# A minibinder on the surface of a YCII-related domain

The surface this binder covers combines the side of a helix, several strands and the loops around them, mixing exposed methionines and aromatic rings with arginines and accessible backbone. It belongs to a YCII-related domain-containing protein from Pseudomonadota. The binder has 76 residues and three helices.

Target sequence: MAKFLYVYHGSGKMPTSDSERKAMTDAWTDWFGKLGSAVVERGNPVGMSKTVLPGGKVENNGGSNPTGGYSIIEARDIDEAAEKAKGCPMLAMPNCNVEIAPIINMMG

Starting binder sequence: SEAEERAYEKIYEFEQEFEEESKKQLKIRDKEEANKFVNKAIERFFEIIKPLPKEDQEKAQNIFYMQILFFFAGMQ

A model of the two together, with the target as the first chain:
Amino acid sequence: MAKFLYVYHGSGKMPTSDSERKAMTDAWTDWFGKLGSAVVERGNPVGMSKTVLPGGKVENNGGSNPTGGYSIIEARDIDEAAEKAKGCPMLAMPNCNVEIAPIINMMG
Amino acid sequence: SEAEERAYEKIYEFEQEFEEESKKQLKIRDKEEANKFVNKAIERFFEIIKPLPKEDQEKAQNIFYMQILFFFAGMQ
Repeated sequence: MAKFLYVYHGSGKMPTSDSERKAMTDAWTDWFGKLGSAVVERGNPVGMSKTVLPGGKVENNGGSNPTGGYSIIEARDIDEAAEKAKGCPMLAMPNCNVEIAPIINMMG
Repeated sequence: SEAEERAYEKIYEFEQEFEEESKKQLKIRDKEEANKFVNKAIERFFEIIKPLPKEDQEKAQNIFYMQILFFFAGMQ
């Protein structure tokens, strides 16, 4: 088993009602439940980002693809990690994606 | 613009305030109060981002969406 970084990108619709927030929370909870013991860390949200470019220019909000949060998931390989990510509720919205990268363990 | 830069500064301040209040709410675990907190936070957030171009407003909403999601996941 290897560990994979899931990085959540994209725009979602703000859940402005109690029912929208419940539906969102239920969908994500169900997805993590299906992942089960593969979930190493459910992760944390991240706040508004900045991007530092060559020459020292600073731009707000991560350019075209800002990071909104992450999780750490176990899978046999990157193809399985990608298959597991297809159920992510964020993917029901346009202009969203889950970026998946293997975590390289140099110490061990 | 100056208005846009001030909006970004207000977003950072808002995020710190949201994190602090979220920690309090997660200790109390009163779902009705948590919903009131988030309703108020969403209204304020929309006010803060209004000076930004629409594309940047959408990106900011996505960032705050994830904060709301993780907050309610923690309330369960």

All structures and binding effects here are computed, not measured, and may be mistaken. Each step changes the parent, the best design so far, and its changes are kept only if it ranks higher. Residues belong to the binder unless assigned to the target.

## Around target Met14 and the neighbouring helix

Phe64 rests on target Met14, and Ala73 grazes target Thr25. Is it true that F64Y+A73V binds about as well as the parent? False: predicted binding is far worse. The model finds no reliable placement for the binder, so contacts cannot show which change is responsible.

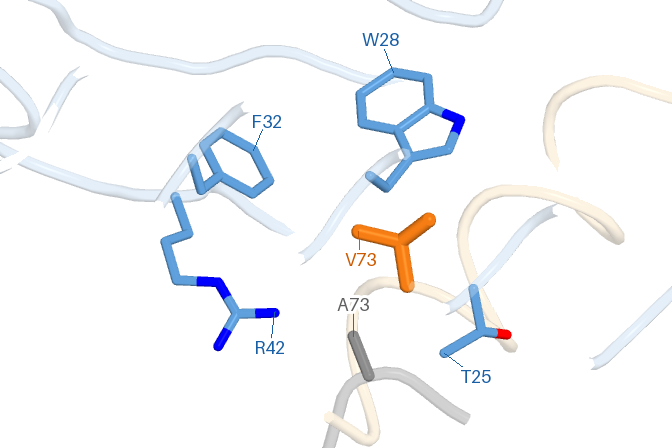
A73V, with the old side chain gray, the new one orange, and target Thr25, Trp28, Phe32 and Arg42 blue. The close-ups each come from a single predicted structure, whose polar contacts are dashed; some don't hold up in repeat predictions, and the text doesn't count them.

Phe46 lies against target Met14 and Thr16, sharing the methionine with Phe64. Does F46H+F64M improve binding? No, it is predicted to stay about the same. Both replacements still reach target Met14, which may explain the tolerance, although position 46 loses target Thr16.

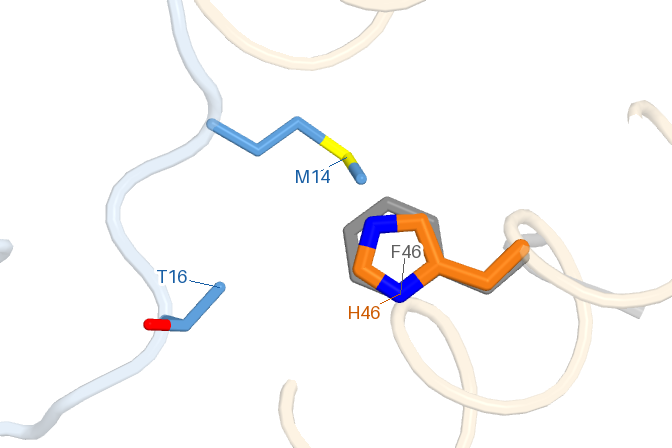
F46H beside target Met14 and Thr16.

Glu15 touches target Gly47 and hydrogen-bonds to the backbone of target Met48, while Phe64 meets target Met14. Would E15R+F64I damage the interface? Yes, predicted binding suffers greatly, and the binder's position becomes uncertain. Arginine cannot accept hydrogen bonds as glutamate does, a plausible cause, but F64I may contribute.

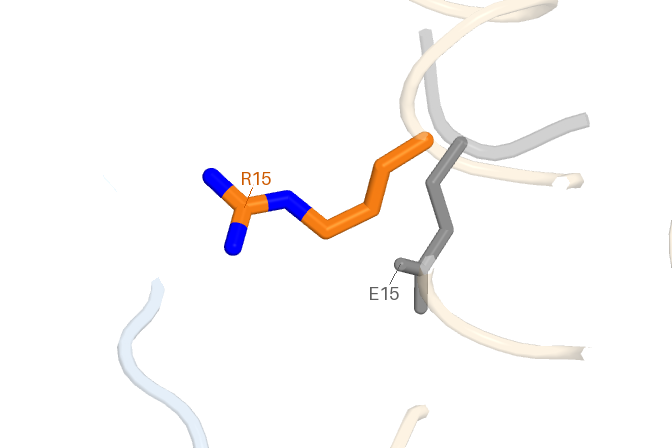
E15R, with the parent laid onto the variant's pose.

Gln61 and Ile68 both contact target Met14. Is Q61F+I68D deleterious? Yes, severely so in the prediction. Both new residues keep that contact, and Asp68 forms a salt bridge with target Arg21. Stripping water from a charge beside methionine may cost more than the bridge repays, though Phe61 could also be responsible.

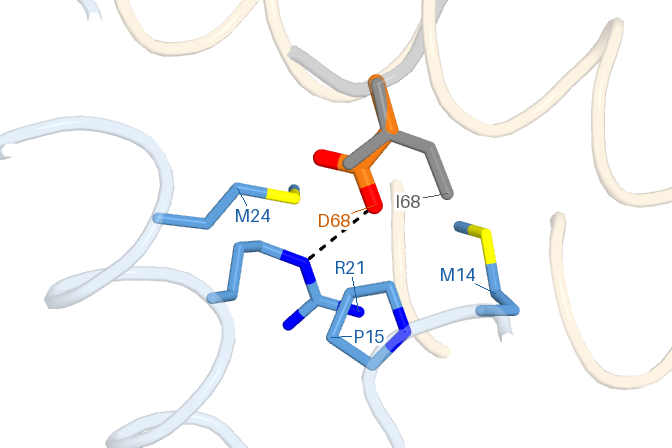
I68D among target Met14, Pro15, Arg21 and Met24.

## Along the binder's third helix

Asn62 hydrogen-bonds to the target's Gly10 backbone and touches its Ser11; Leu69 lies on target Met24, Thr25 and Trp28. What is the predicted effect of N62H+L69F? Negligible. His62 keeps the bond and adds target His9 and Met90, perhaps offsetting contacts lost at Phe69 and Tyr65.

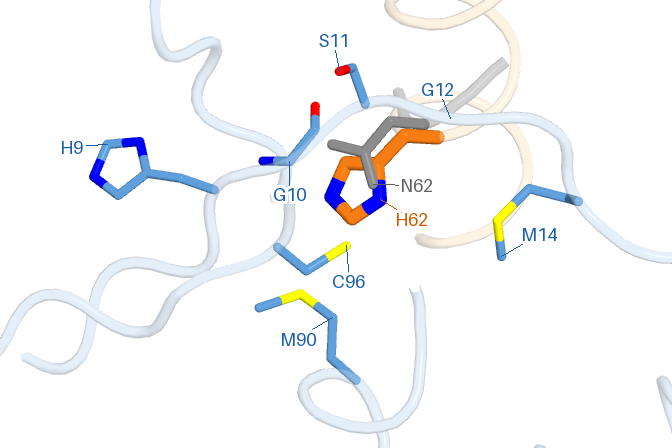
N62H near target His9, Gly10, Ser11 and Met90.

Gln67 touches target Pro45, and Phe70 covers target Gly43, Asn44 and Pro45. Is it true that Q67H+F70N matches the parent? False: modelled binding is worse. His67 gains a hydrogen bond to the target's Val46 backbone, but Asn70 retains only target Pro45. Losing the ring's broad cover is a likely cost.

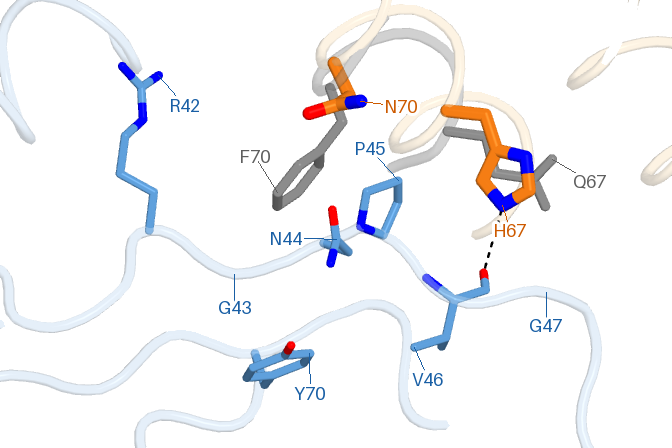
Q67H+F70N along the target loop from Arg42 to Gly47.

Lys59 touches target Asn61 and Pro66 and hydrogen-bonds to the target's Gly63 backbone; Ile63 meets target Gly47 and Met48. Does K59L+I63F bind better? No, the prediction is about level. Leu59 keeps only target Pro66, but Phe63 now reaches that proline too, possibly compensating.

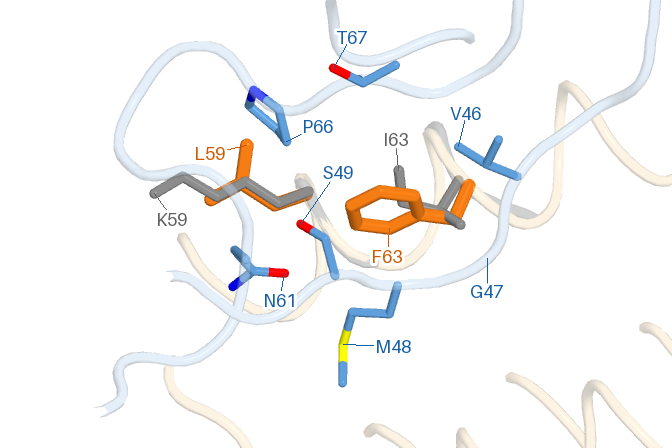
K59L+I63F near target Gly47, Met48, Asn61 and Pro66.

Asn62 sits at target Gly10 and Ser11, and Leu69 on the target helix. Would N62D+L69I harm the interface? No, binding is expected to hold. Asp62 hydrogen-bonds to target Ser11 in place of Gly10, and Ile69 keeps target Met24 and Trp28. Similar side-chain sizes probably preserve the fit.

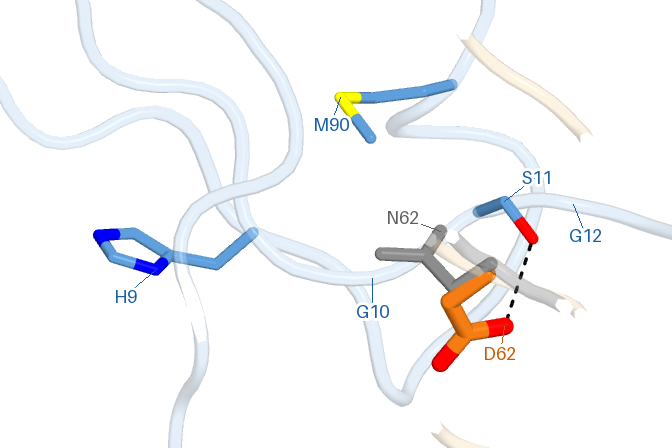
N62D beside target Gly10, Ser11 and Gly12.

Lys59 bonds to the target's Gly63 backbone, while Leu69 touches target Met24, Thr25 and Trp28. Is K59H+L69F detrimental? Yes, predicted binding weakens. His59 bonds to target Asn61 instead, and Phe69 trades target Thr25 for Phe32. Because L69F is tolerated alongside N62H, suspicion falls on His59.

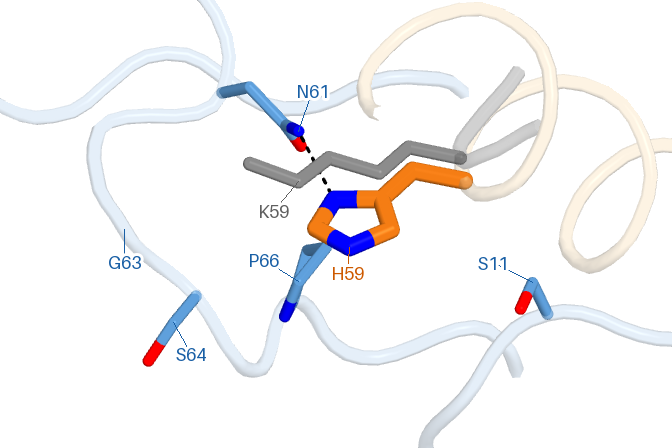
K59H near target Asn61, Gly63 and Pro66.

Lys59 and Phe70 hold separate loops, around target Gly63 and Pro45. Which word describes predicted binding after K59E+F70N? Collapse. No dependable bound arrangement emerges. Reversing a charge while removing a ring may loosen both holds at once.

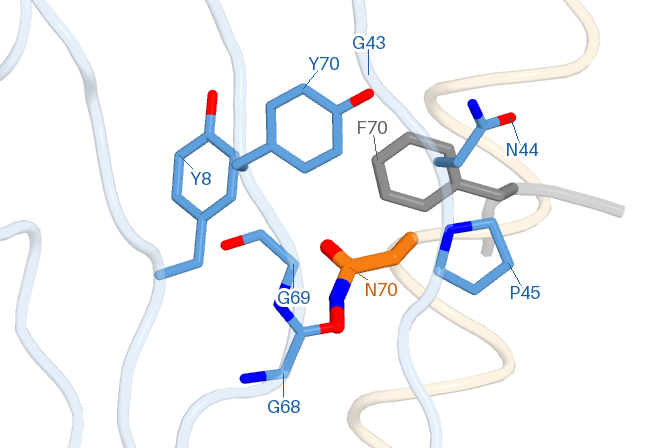
F70N with target Gly43, Asn44, Pro45 and Tyr70.

Ile63 leans on target Gly47 and Met48, and Phe72 on target Thr25. Is it true that I63Q+F72L and the parent bind about equally? True, as computed. Gln63 keeps target Met48 and hydrogen-bonds to the target's Thr67 backbone, while Leu72 shifts to target Arg21. The exchanges seem to balance.

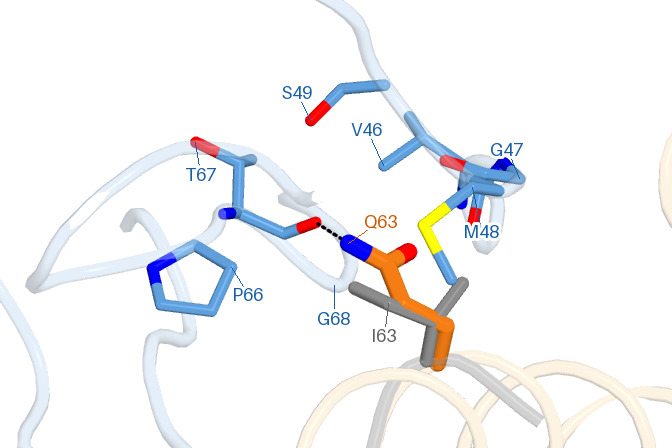
I63Q among target Gly47, Met48 and Thr67.

Lys59 engages the loop around target Gly63, and terminal Gln76 hydrogen-bonds to target Thr29. Does K59L+Q76F strengthen binding? No, it is predicted to be far weaker. Leu59 has no lasting contact, Phe76 bonds through its backbone to target Arg42, and Tyr12 loses target Met48 and Lys50. K59L is tolerated with I63F, so either Q76F is costly or Leu59 needs that partner.

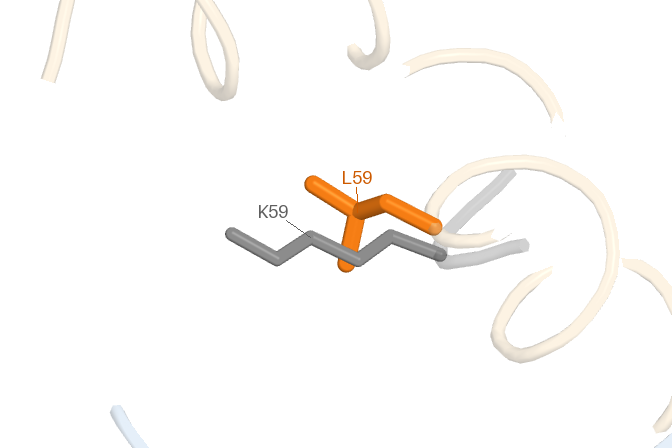
K59L, with the parent superimposed on the variant's pose.

## The flanks at target Met48 and Arg21

Ala60 and Ala73 only brush target Met48 and Thr25, respectively. Would A60V+A73L damage the interface? No, predicted binding benefits greatly, and this variant becomes the parent. Val60 settles against target Met48, while Leu73 and Phe70 reach target Arg42. Larger nonpolar side chains probably fill space that alanine leaves empty, though neither change is tested alone.

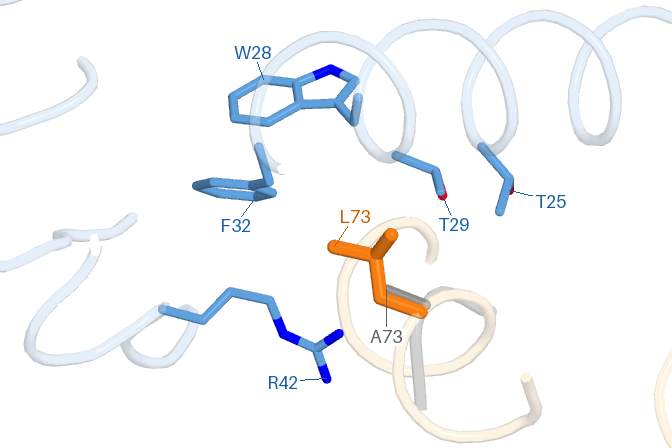
A73L near target Trp28, Thr29, Phe32 and Arg42.

Val38 touches target Arg21, and Phe64 target Met14. Is V38D+F64V deleterious? Yes, modelled binding falls. Asp38 gains a salt bridge to that arginine and Val64 keeps the methionine, but Tyr12, Asn39 and Glu58 lose hydrogen bonds. Those losses may outweigh the new pairing.

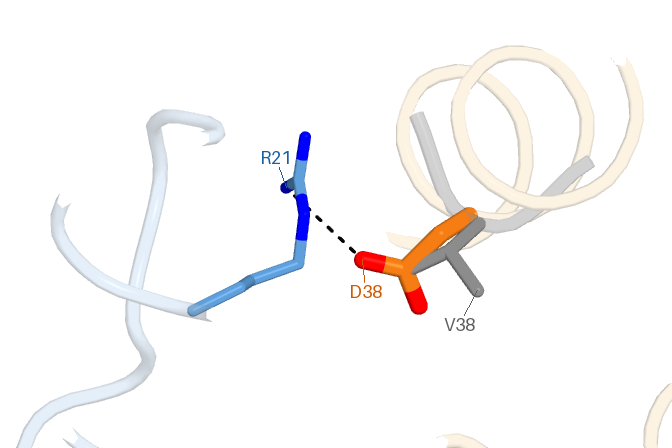
V38D beside target Arg21.

Tyr12 packs against target Met48 and Lys50 and bonds to the nearby backbone; Asn39 hydrogen-bonds to target Asp18 and Arg21. What verdict sums up predicted binding with Y12E+N39Y? Decline. Tyr39 spreads over target Thr16, Ser17 and Asp18, but Glu12 makes no stable contact. The missing ring at position 12 plausibly costs more than Tyr39 supplies.

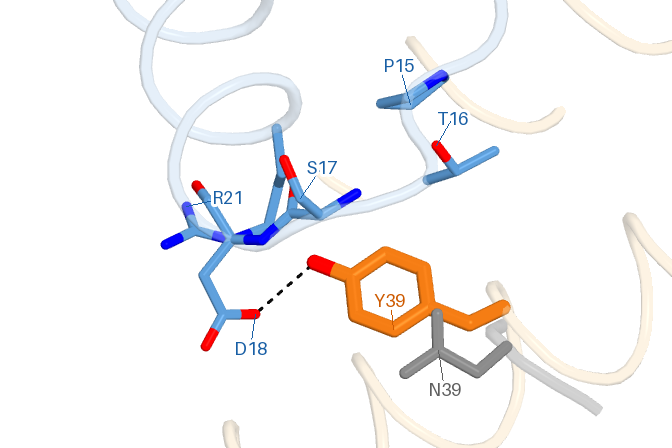
N39Y near target Thr16, Ser17, Asp18 and Arg21.

## The target helix and surrounding loops

Tyr65 contacts target Pro15, Met24 and Met93 and hydrogen-bonds to target Trp28; Phe72 rests on target Arg21 and Thr25. Is it true that Y65N+F72E binds like the parent? False: it is predicted to bind better, and becomes the new parent. Asn65 touches target Met14 and Pro15. Glu72 forms a salt bridge with target Arg21 and a hydrogen bond with target Thr25, and Asn35 gains bonds to target Asp18 and Arg21. This polar network may explain the gain, but credit belongs to the pair.

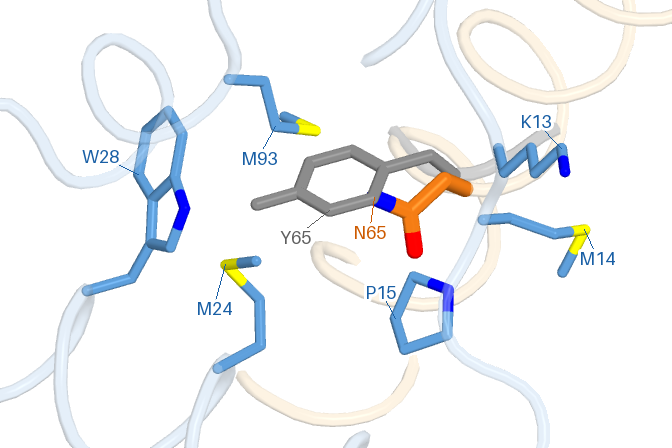
Y65N among target Met14, Pro15, Met24 and Trp28.

Lys59 bonds to the target's Gly63 backbone, and Leu73 now nestles among target Trp28, Thr29, Phe32 and Arg42. Does K59Y+L73W bind better? No, far worse by prediction. Tyr59 lacks the backbone bond, Trp73 keeps only the aromatic neighbours, and Tyr12 and Asp56 lose hydrogen bonds. The added bulk may unseat the binder.

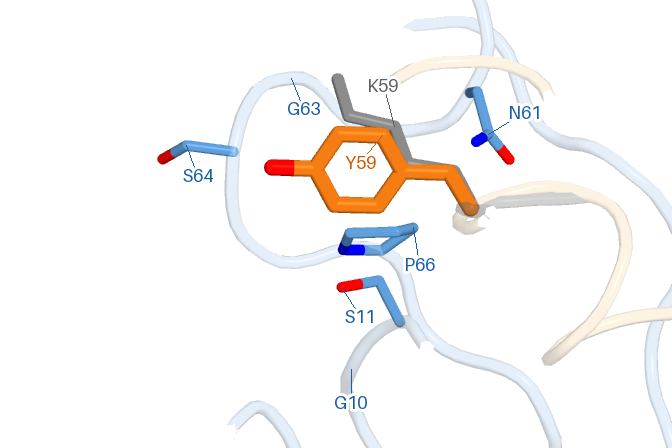
K59Y near target Ser11, Gly63, Ser64 and Pro66.

Asn62 bonds to the target's Gly10 backbone, and Phe70 covers target Arg42 through Pro45. Would N62Q+F70Y hurt the interface? No, predicted binding holds about level, and the parent stays. Gln62 bonds instead to the backbone of target Gly12 and Lys13. The binder's Tyr70 keeps its packing and bonds to the backbone of target Arg42 and target Tyr70. The extra bonds may merely replace bonds to water.

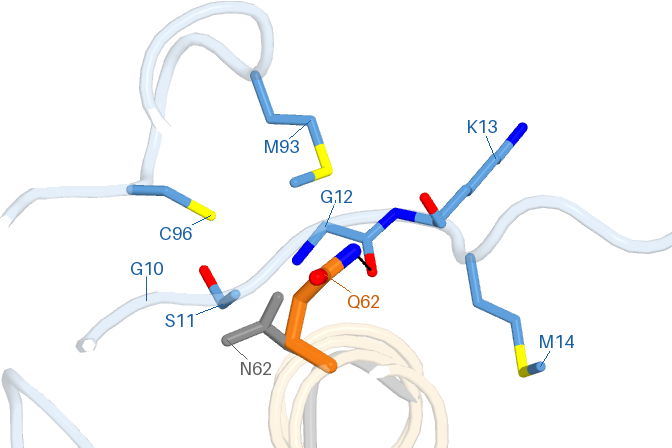
N62Q beside target Gly10, Ser11, Gly12 and Lys13.

## The whole interface

The best design carries A60V+Y65N+F72E+A73L and is predicted to bind far better than the start.

Final binder sequence: SEAEERAYEKIYEFEQEFEEESKKQLKIRDKEEANKFVNKAIERFFEIIKPLPKEDQEKVQNIFNMQILFFELGMQ

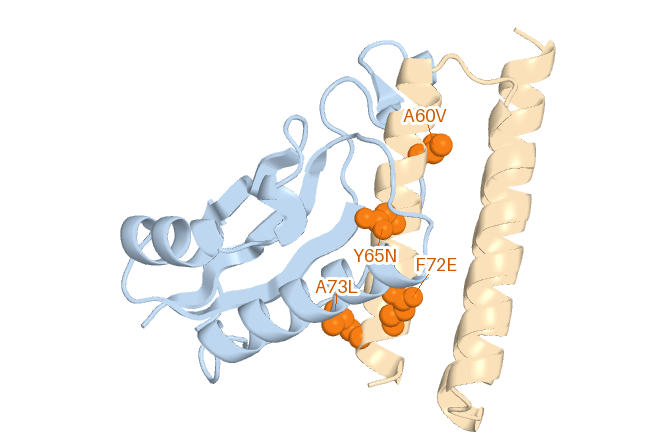
The final complex, with the target pale blue, the binder pale orange and side chains that differ from the start as orange spheres.

The predictions favor a third helix with moderately sized nonpolar side chains: Val60 on target Met48, and Met66, Leu69 and Leu73 around target Trp28. They favor a ring at position 70, phenylalanine or tyrosine, over the loop at target Pro45, and phenylalanine or methionine at 64 against target Met14. Glu72, paired with Asn65, suits the polar patch at target Arg21, while position 62 accepts several polar residues.

They also favor keeping Tyr12 and Glu15 at target Met48 and Lys59 at target Gly63, all of which bond to backbone. Since changes come in pairs, the warnings are tentative: avoid aspartate at 68, asparagine at 70, beta-branched residues at 64 and tryptophan at 73, and avoid adding a salt bridge at the expense of existing packing and hydrogen bonds.